Scientist: The target is a thiamine pyrophosphate enzyme N-terminal TPP-binding domain-containing protein from an Acidobacteriota bacterium.

Target sequence: MDAHEFWATLKRRGLRFFSGVPDSTFQGAYSVMANDPDIRYVPAVREDVALAIASATYFTGGLGGVIMQNSGVGNLVNPLTSFNLMYKIPAFLIVGWRGYGGPPNDAPEHWIMGAKTPQFFDLLDVPYAILKPDNLGAAVDHLLADIKERSVPGALLVRSGVIS

Starting nanobody, numbered sequentially along its chain: QVQLQESGGGLVQPGGSLRLSCAASGTILSRIAVGWYRQAPGKERELVASITSRSSIKYAESVEGRFTISRDNVKNTLYLQMNSLKPEDTAMYYCRDFRTDSWGQGTQVTVSS

In silico complex, binder last:
């Protein structure tokens, strides 16, 4: 799908503030976001810091997002379990899914997290949806419904090449 | 792997009833948003009904009052009760898991005199 349509869809649903750790999985989609005058982006050095920054928008009446790679999901476990899930603080996670499809797909350092990424979210009872080229509206709307109904973070999993 | 298996379609006269079932494996239907779609010949798939993980339900206007979506958490099965069927309801009916964007193979519903 087109990167401009991806961000326009999220903006129409009120997602205009993002933090994150830069990641090549998103390629040109990252530059579209960073150059969008209607999106506030605050980069972070680690995914747990990014989640804290995005979570702060909840206390001002908004919903913040995080853009990151699945290799960083481990860095989220502590704030997810000790803060967001305990105190019902929502955030919208955009997670690049390296290692999808298993070996020999992607580089070997991504094979384990590629296979385990959905299981991390299931273990913590964090809602997620998988983005495909033709499901943008449905995936985002149903994930946002879960996030809002439960008041917890949720994850949109994005395979390489789905957003261009 | 999520697998969805629809059943319960068939030939029925106008005004009749059918109950469609969607048995799921590889997912827990009560934990995700799921729905029924239909596709008539020469048309695009359209949403018929959906239910969220918290049991919020949405219907297409064309079926509201006639169709009822439900799920049985013990059997891990999604249902569509279709009453007062019309020829316009003739379509292939699919269940969809919105988390993984998985589809069943479909079950045919034909409403004709």
């Amino acid at each position: 799908m087109d990167a401009h349509e991806f961000w326009a869809t999220l903006k129409r649903r009120g997602l205009r503030f993002f933090s994150g750790v830069p990641d090549s999985t998103f390629q040109g989609a990252y530059s579209v976001m960073a150059n969008d005058p209607d999106i506030r982006y605050v980069p972070a050095v680690r995914e747990d810091v990014a989640l804290a920054i995005a979570s702060a928008t909840y206390f001002t009446g908004g919903l913040g997002g995080v853009i990151m790679q699945n290799s960083g999901v481990g860095n989220l476990v502590n704030p997810l379990t000790s803060f967001n899930l305990m105190y019902k603080i929502p955030a919208f996670l955009i997670v690049g899914w390296r290692g999808y499809g298993g070996p020999p797909n992607d580089a070997p350092e991504h094979w384990i997290m590629g296979a385990k990424t959905p299981q991390f979210f299931d273990l913590l009872d964090v809602p997620y949806a998988i983005l495909k080229p033709d499901n943008l509206g449905a995936a985002v709307d149903h994930l946002l419904a879960d996030i809002k109904e439960r008041s917890v973070p949720g994850a949109l999993l994005v395979r390489s090449g789905v957003i261009s | 792997q999520v697998q969805l298996q629809e059943s319960g379609g068939g030939l029925v006269q106008p005004g009749g009833s059918l109950r469609l079932s969607c048995a799921a494996s590889g997912t827990i239907l009560s934990r995700i948003a799921v729905g029924w779609y239909r596709q008539a010949p020469g048309k695009e798939r359209e949403l018929v009904a959906s239910i969220t993980s918290r049991s919020s339900i949405k219907y297409a206007e064309s079926v509201e009052g006639r169709f009822t979506i439900s799920r049985d958490n013990v059997k891990n099965t999604l249902y569509l009760q279709m009453n007062s069927l019309k020829p316009e309801d003739t379509a292939m009916y699919y269940c969809r898991d919105f988390r993984t964007d998985s589809w069943g193979q479909g079950t045919q519903v034909t409403v004709s005199s």

Colleague: All structures and binding outcomes here are computed predictions, with no experiment behind them.

Scientist: What happens with R31M in the nanobody's CDR1 and R54V in CDR2?

Colleague: The pair is predicted to be very harmful. Binder Arg31 originally grazes target Asp122 and Asp125, while binder Arg54 rests against target Glu149 and Arg150. With both hydrophobic, no reliable binding mode remains. Losing positive charge near these acids may outweigh any relief from repulsion by Arg150.

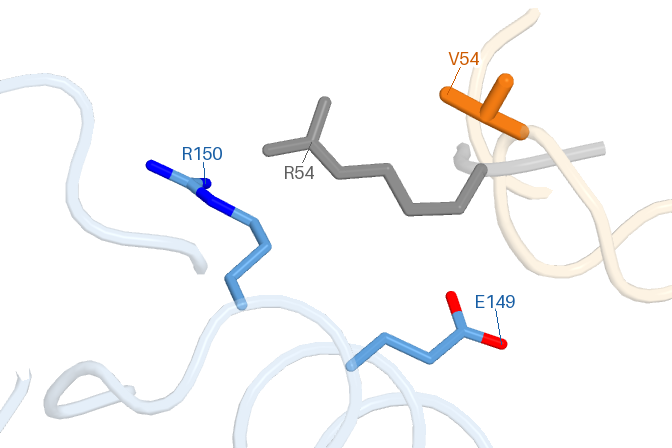
R54V is overlaid on the earlier pose, with the old side chain gray, the new one orange, and target Glu149 and Arg150 blue. These views use one predicted model apiece and draw its polar contacts as dashes; the discussion ignores those that don't recur across predictions.

Scientist: What about R99S in CDR3?

Colleague: It is predicted to be strongly harmful. Binder Arg99 forms a salt bridge with target Asp122, hydrogen-bonds and packs with target Tyr128, and pairs its backbone with that of target Ile130. Serine is probably too short for those side-chain contacts, and the nanobody's placement becomes uncertain.

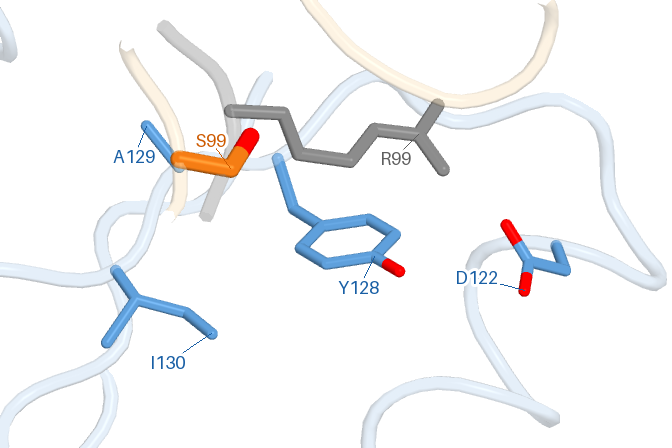
R99S is shown with target Asp122, Tyr128, Ala129 and Ile130.

Scientist: And R31Y with F98W?

Colleague: Substantial harm is predicted, with no dependable pose. Binder Phe98 lies against Ala138 and His142 on a target helix, where tryptophan may be too bulky. However, tyrosine also removes a charge near target Asp122 and Asp125, so either mutation could be responsible.

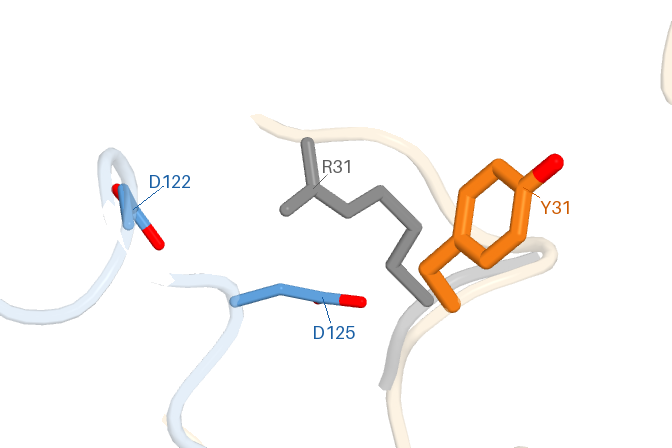
R31Y is overlaid on the earlier pose beside target Asp122 and Asp125.

Scientist: How does R99P fare?

Colleague: Proline is predicted to be very harmful, leaving the complex unresolved. It lacks both the charge that pairs with target Asp122 and a backbone amide hydrogen, which could matter for pairing with the target strand at Ile130.

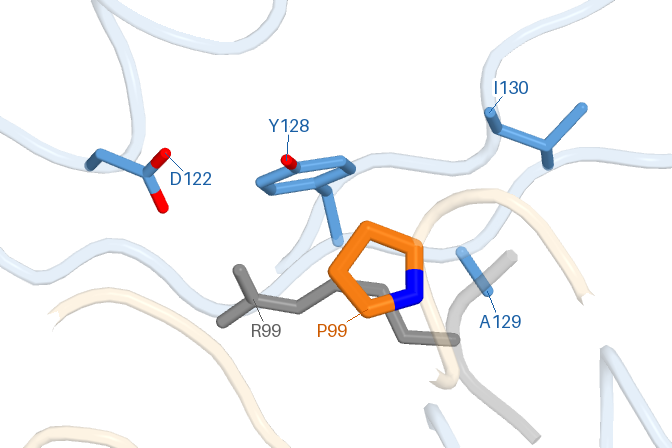
R99P is shown with target Asp122, Tyr128, Ala129 and Ile130.

Scientist: What does R99L do?

Colleague: This candidate is also predicted to suffer badly. Leucine could in principle pack against target Tyr128, but its side chain offers no hydrogen bond or salt bridge. No convincing pose emerges, suggesting that hydrophobic contact alone is insufficient.

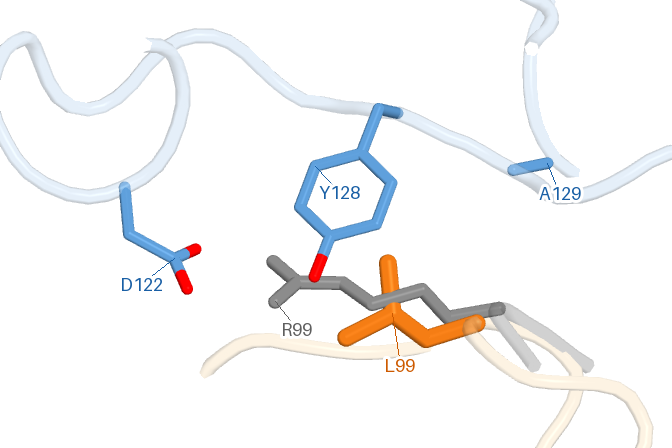
R99L is overlaid on the earlier pose beside target Asp122, Tyr128 and Ala129.

Scientist: And R99Y?

Colleague: The mutation is predicted to be severely harmful. Tyrosine can pack and hydrogen-bond, yet the nanobody finds no clear position. A neutral, rigid ring seems a poor substitute for a flexible cation reaching target Asp122.

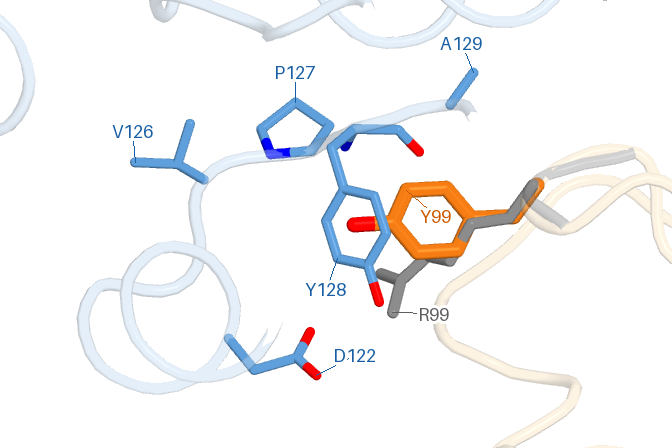
R99Y is overlaid on the earlier pose near target Asp122, Pro127 and Tyr128.

Scientist: What comes of R31S together with D101G?

Colleague: They are predicted to be very harmful, with no trustworthy pose. Binder Asp101 contacts target Lys132 and Asn135, and its backbone hydrogen-bonds to Lys132. Glycine removes possible repulsion from target Asp134, but gives up packing and may loosen CDR3. Its effect cannot be separated from losing binder Arg31.

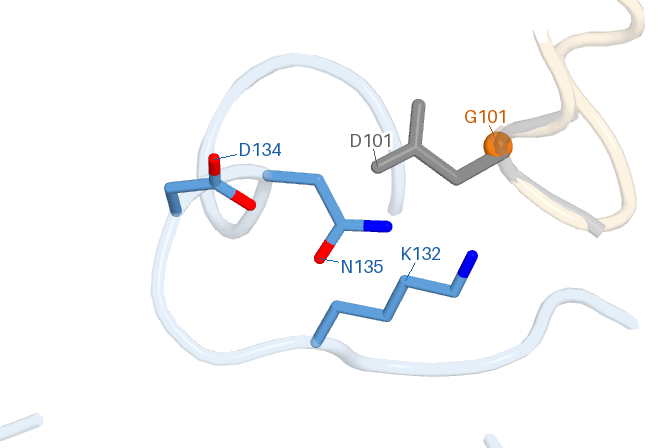
D101G is overlaid on the earlier pose beside target Lys132, Asp134 and Asn135.

Scientist: How about A33P and V34T in CDR1?

Colleague: The pair is predicted to be helpful, and this candidate replaces the starting design as the incumbent. Binder Ala33 packs against target His142, whereas proline only brushes His142 and Asp146. Binder position 34 has no lasting target contact either way. Elsewhere, binder Arg54 gains a salt bridge to target Asp125. A subtly reshaped loop might explain the gain, though neither mutation can be credited alone.

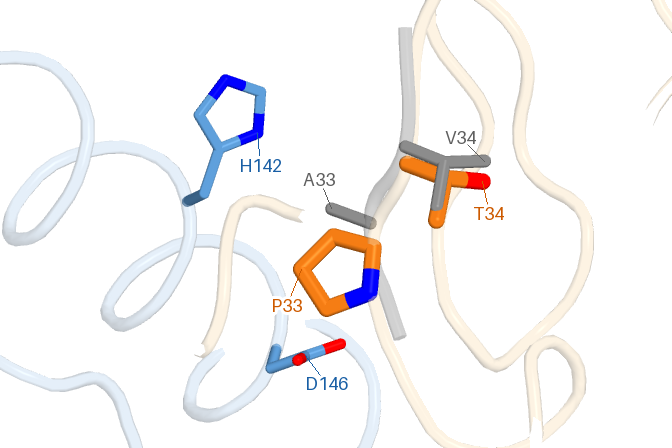
A33P and V34T are shown with target His142 and Asp146.

Scientist: On that incumbent, what do S50R and F98M do?

Colleague: Together they are predicted to be highly harmful. Binder Ser50 skims target His142, and binder Phe98 packs against it; afterward the arrangement is uncertain. Arginine might crowd the histidine, methionine might fit less well than a flat ring, or both.

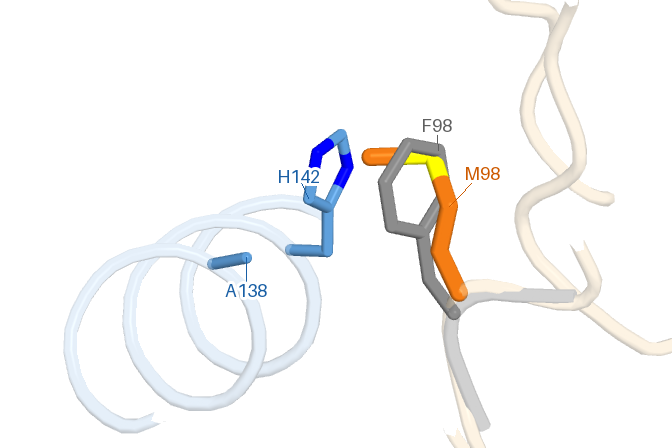
F98M is overlaid on the earlier pose beside target Ala138 and His142.

Scientist: And R31S with R99K?

Colleague: The predicted harm is large, and no credible pose survives. In the incumbent, Arg31 hydrogen-bonds to the backbone of target Asp122, which serine may not reach. Lysine keeps binder Arg99's charge but lacks its broad guanidinium group for bonding to target Asp122 and Tyr128. Either loss could matter.

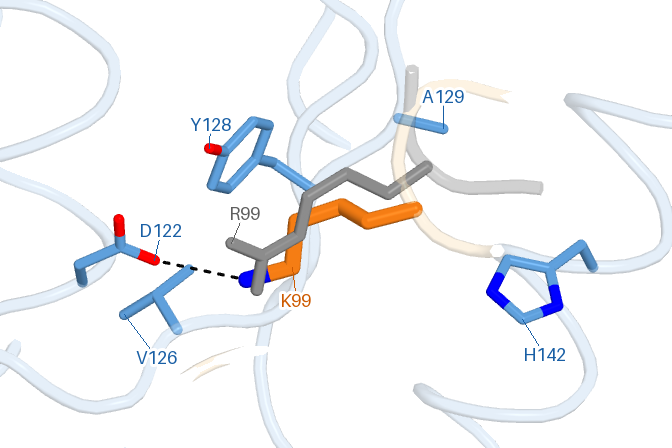
R99K is shown with target residues including Asp122, Tyr128 and His142.

Scientist: What about T52E and S56R in CDR2?

Colleague: This combination is predicted to be very harmful. Binder Thr52 and Ser56 both hydrogen-bond to target Glu149, while the mutant has no settled placement. Glutamate may repel that acid, and arginine may be too long despite its complementary charge.

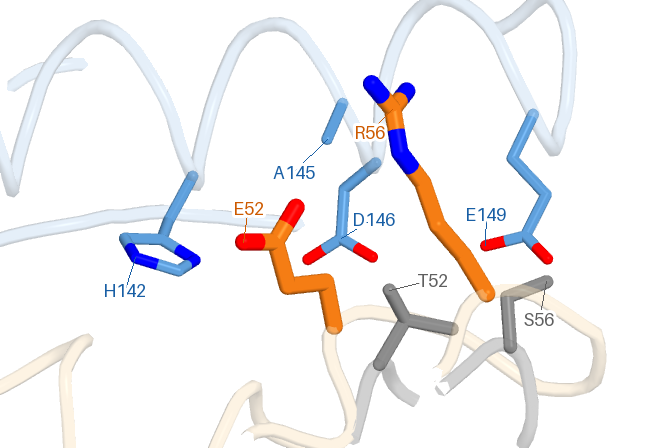
T52E and S56R are overlaid on the earlier pose beside target His142, Ala145, Asp146 and Glu149.

Scientist: What does S50R do by itself?

Colleague: Alone, it is predicted to be strongly harmful. Serine's light touch on target His142 gives way to an ill-defined complex, suggesting little tolerance for a long cation here. This mutation could account for the earlier result with F98M, leaving methionine's own effect unknown.

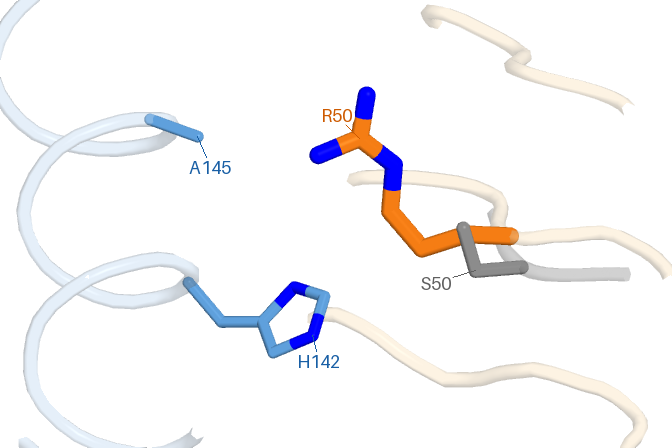
S50R is shown with target His142 and Ala145.

Scientist: How does R31K fare?

Colleague: It is predicted to be harmless but no improvement, so the incumbent keeps Arg31. The hydrogen bond to target Asp122's backbone becomes a glancing contact. Binder Arg54 loses its salt bridge to target Asp125, while binder Phe98 gains packing on target Ala138. These changes may offset each other, or simply matter little.

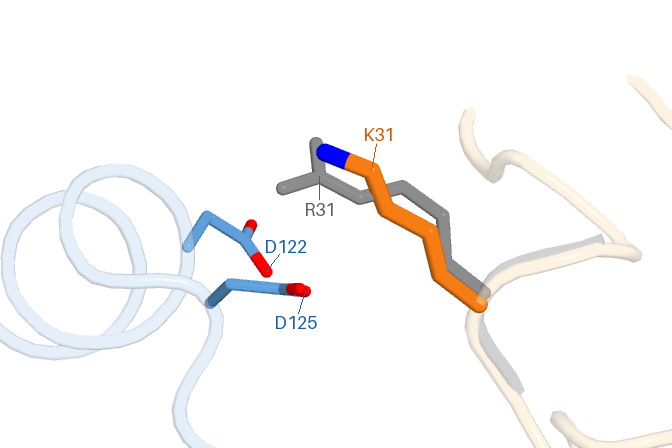
R31K is shown with target Asp122 and Asp125.

Scientist: And T52Q with R99T?

Colleague: The two are predicted to be severely harmful, with no reliable docking. Glutamine may overshoot the hydrogen bond to target Glu149, and threonine cannot form the salt bridge to target Asp122. Earlier candidates suggest that losing binder Arg99 would suffice.

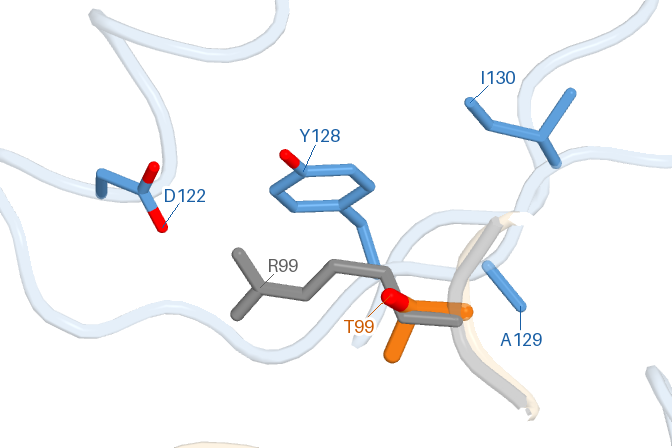
R99T is overlaid on the earlier pose beside target Asp122, Tyr128, Ala129 and Ile130.

Scientist: What happens with R99W?

Colleague: Tryptophan is predicted to be very harmful, leaving the binding mode in doubt. Its large surface apparently cannot replace arginine's combination of charge for target Asp122 and hydrogen bonding with target Tyr128.

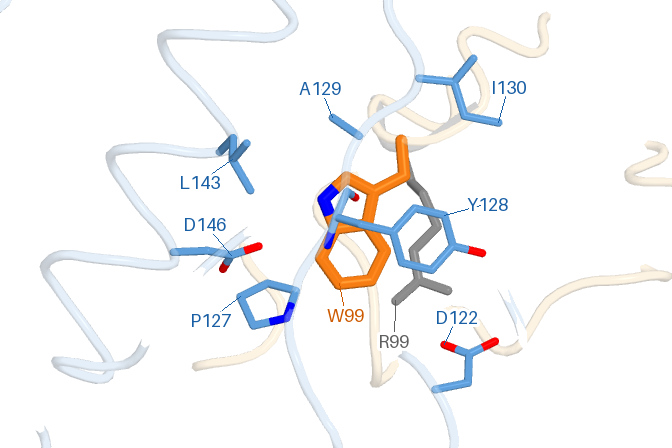
R99W is overlaid on the earlier pose near target Asp122, Tyr128, Ile130 and Asp146.

Scientist: And F98T?

Colleague: It is predicted to do major harm. The incumbent's Phe98 rests on target His142, but with threonine no clear pose forms. A small polar side chain probably cannot cover the histidine as the ring does.

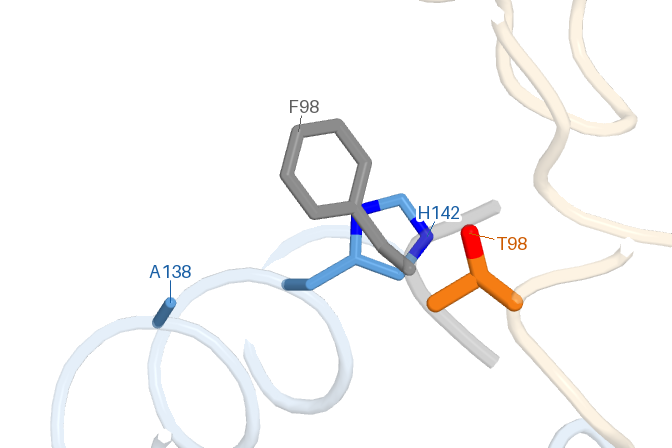
F98T is shown with target Ala138 and His142.

Scientist: What about S55G in CDR2?

Colleague: It is predicted to be very helpful, and this candidate becomes the incumbent. Neither serine nor glycine makes sustained contact with the target. However, binder Ser53 gains a backbone hydrogen bond to target Asp146, and binder Phe98 gains packing on target Ala138. Glycine allows backbone angles unfavorable for other residues, so it may let this loop settle against the helix.

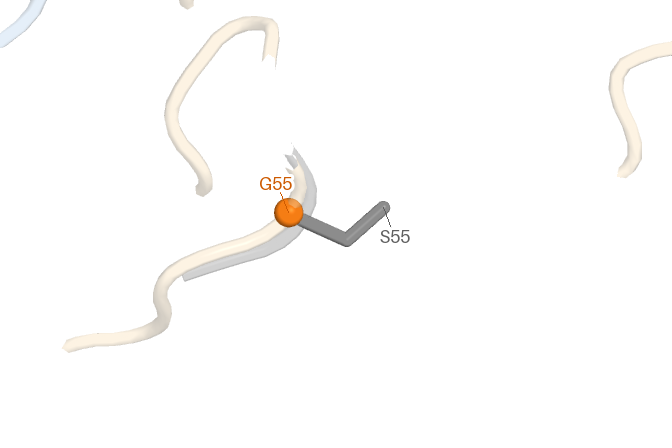
S55G is shown with no target residue close enough to draw.

Scientist: What does R96G in CDR3 do?

Colleague: It is predicted to be highly harmful, with no dependable pose. Binder Arg96 only grazes target Asn135 and Ala138, so its contacts do not explain such a loss. It may instead support the shape of CDR3.

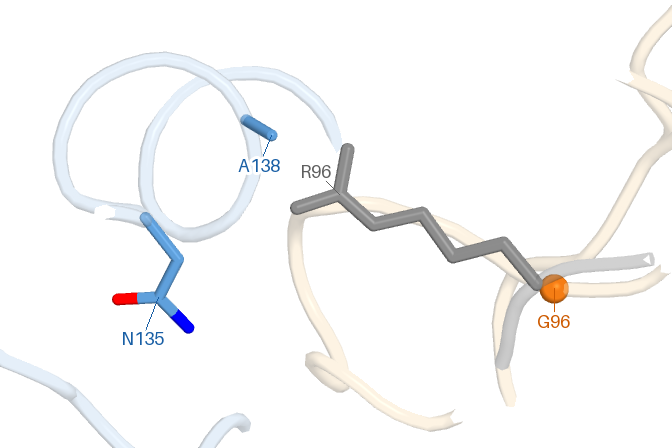
R96G is overlaid on the earlier pose beside target Asn135 and Ala138.

Scientist: Which design comes out best overall?

Colleague: The one carrying A33P, V34T and S55G. Its predicted interface is far better than the starting one, although confidence in it is moderate.

Final sequence: QVQLQESGGGLVQPGGSLRLSCAASGTILSRIPTGWYRQAPGKERELVASITSRGSIKYAESVEGRFTISRDNVKNTLYLQMNSLKPEDTAMYYCRDFRTDSWGQGTQVTVSS

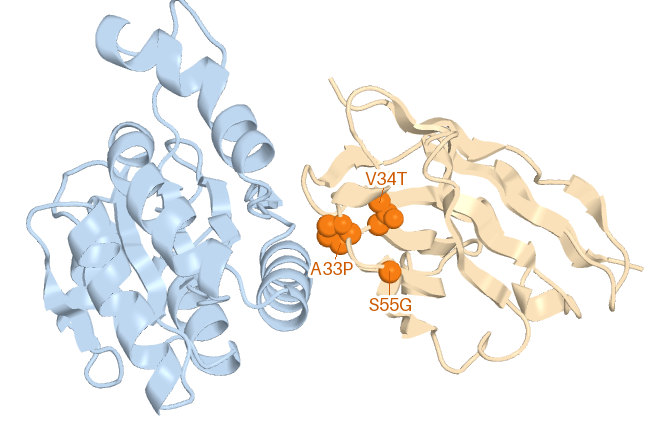
The final complex shows the target in pale blue, the binder in pale orange, and the side chains changed by A33P, V34T and S55G as orange spheres.

Scientist: So what does this target want from a binder?

Colleague: In CDR3, the predictions favor Arg99 engaging target Asp122 and Tyr128, and Phe98's ring against target Ala138 and His142. The backbone of binder Arg99, Thr100 and Asp101 adds hydrogen bonds along target Ile130 and Lys132. In CDR2, they favor small hydroxyl-bearing side chains facing the helix's acids: Thr52 and Ser56 for target Glu149, and Ser53 for target Asp146. Binder position 31 accepts arginine or lysine.

The predicted gains seem to come from loop shape, through binder Gly55 and the Pro33 and Thr34 pair. The predictions argue against replacing binder Arg99, shrinking Phe98 to threonine, putting arginine at position 50, or stripping Arg96 down to glycine.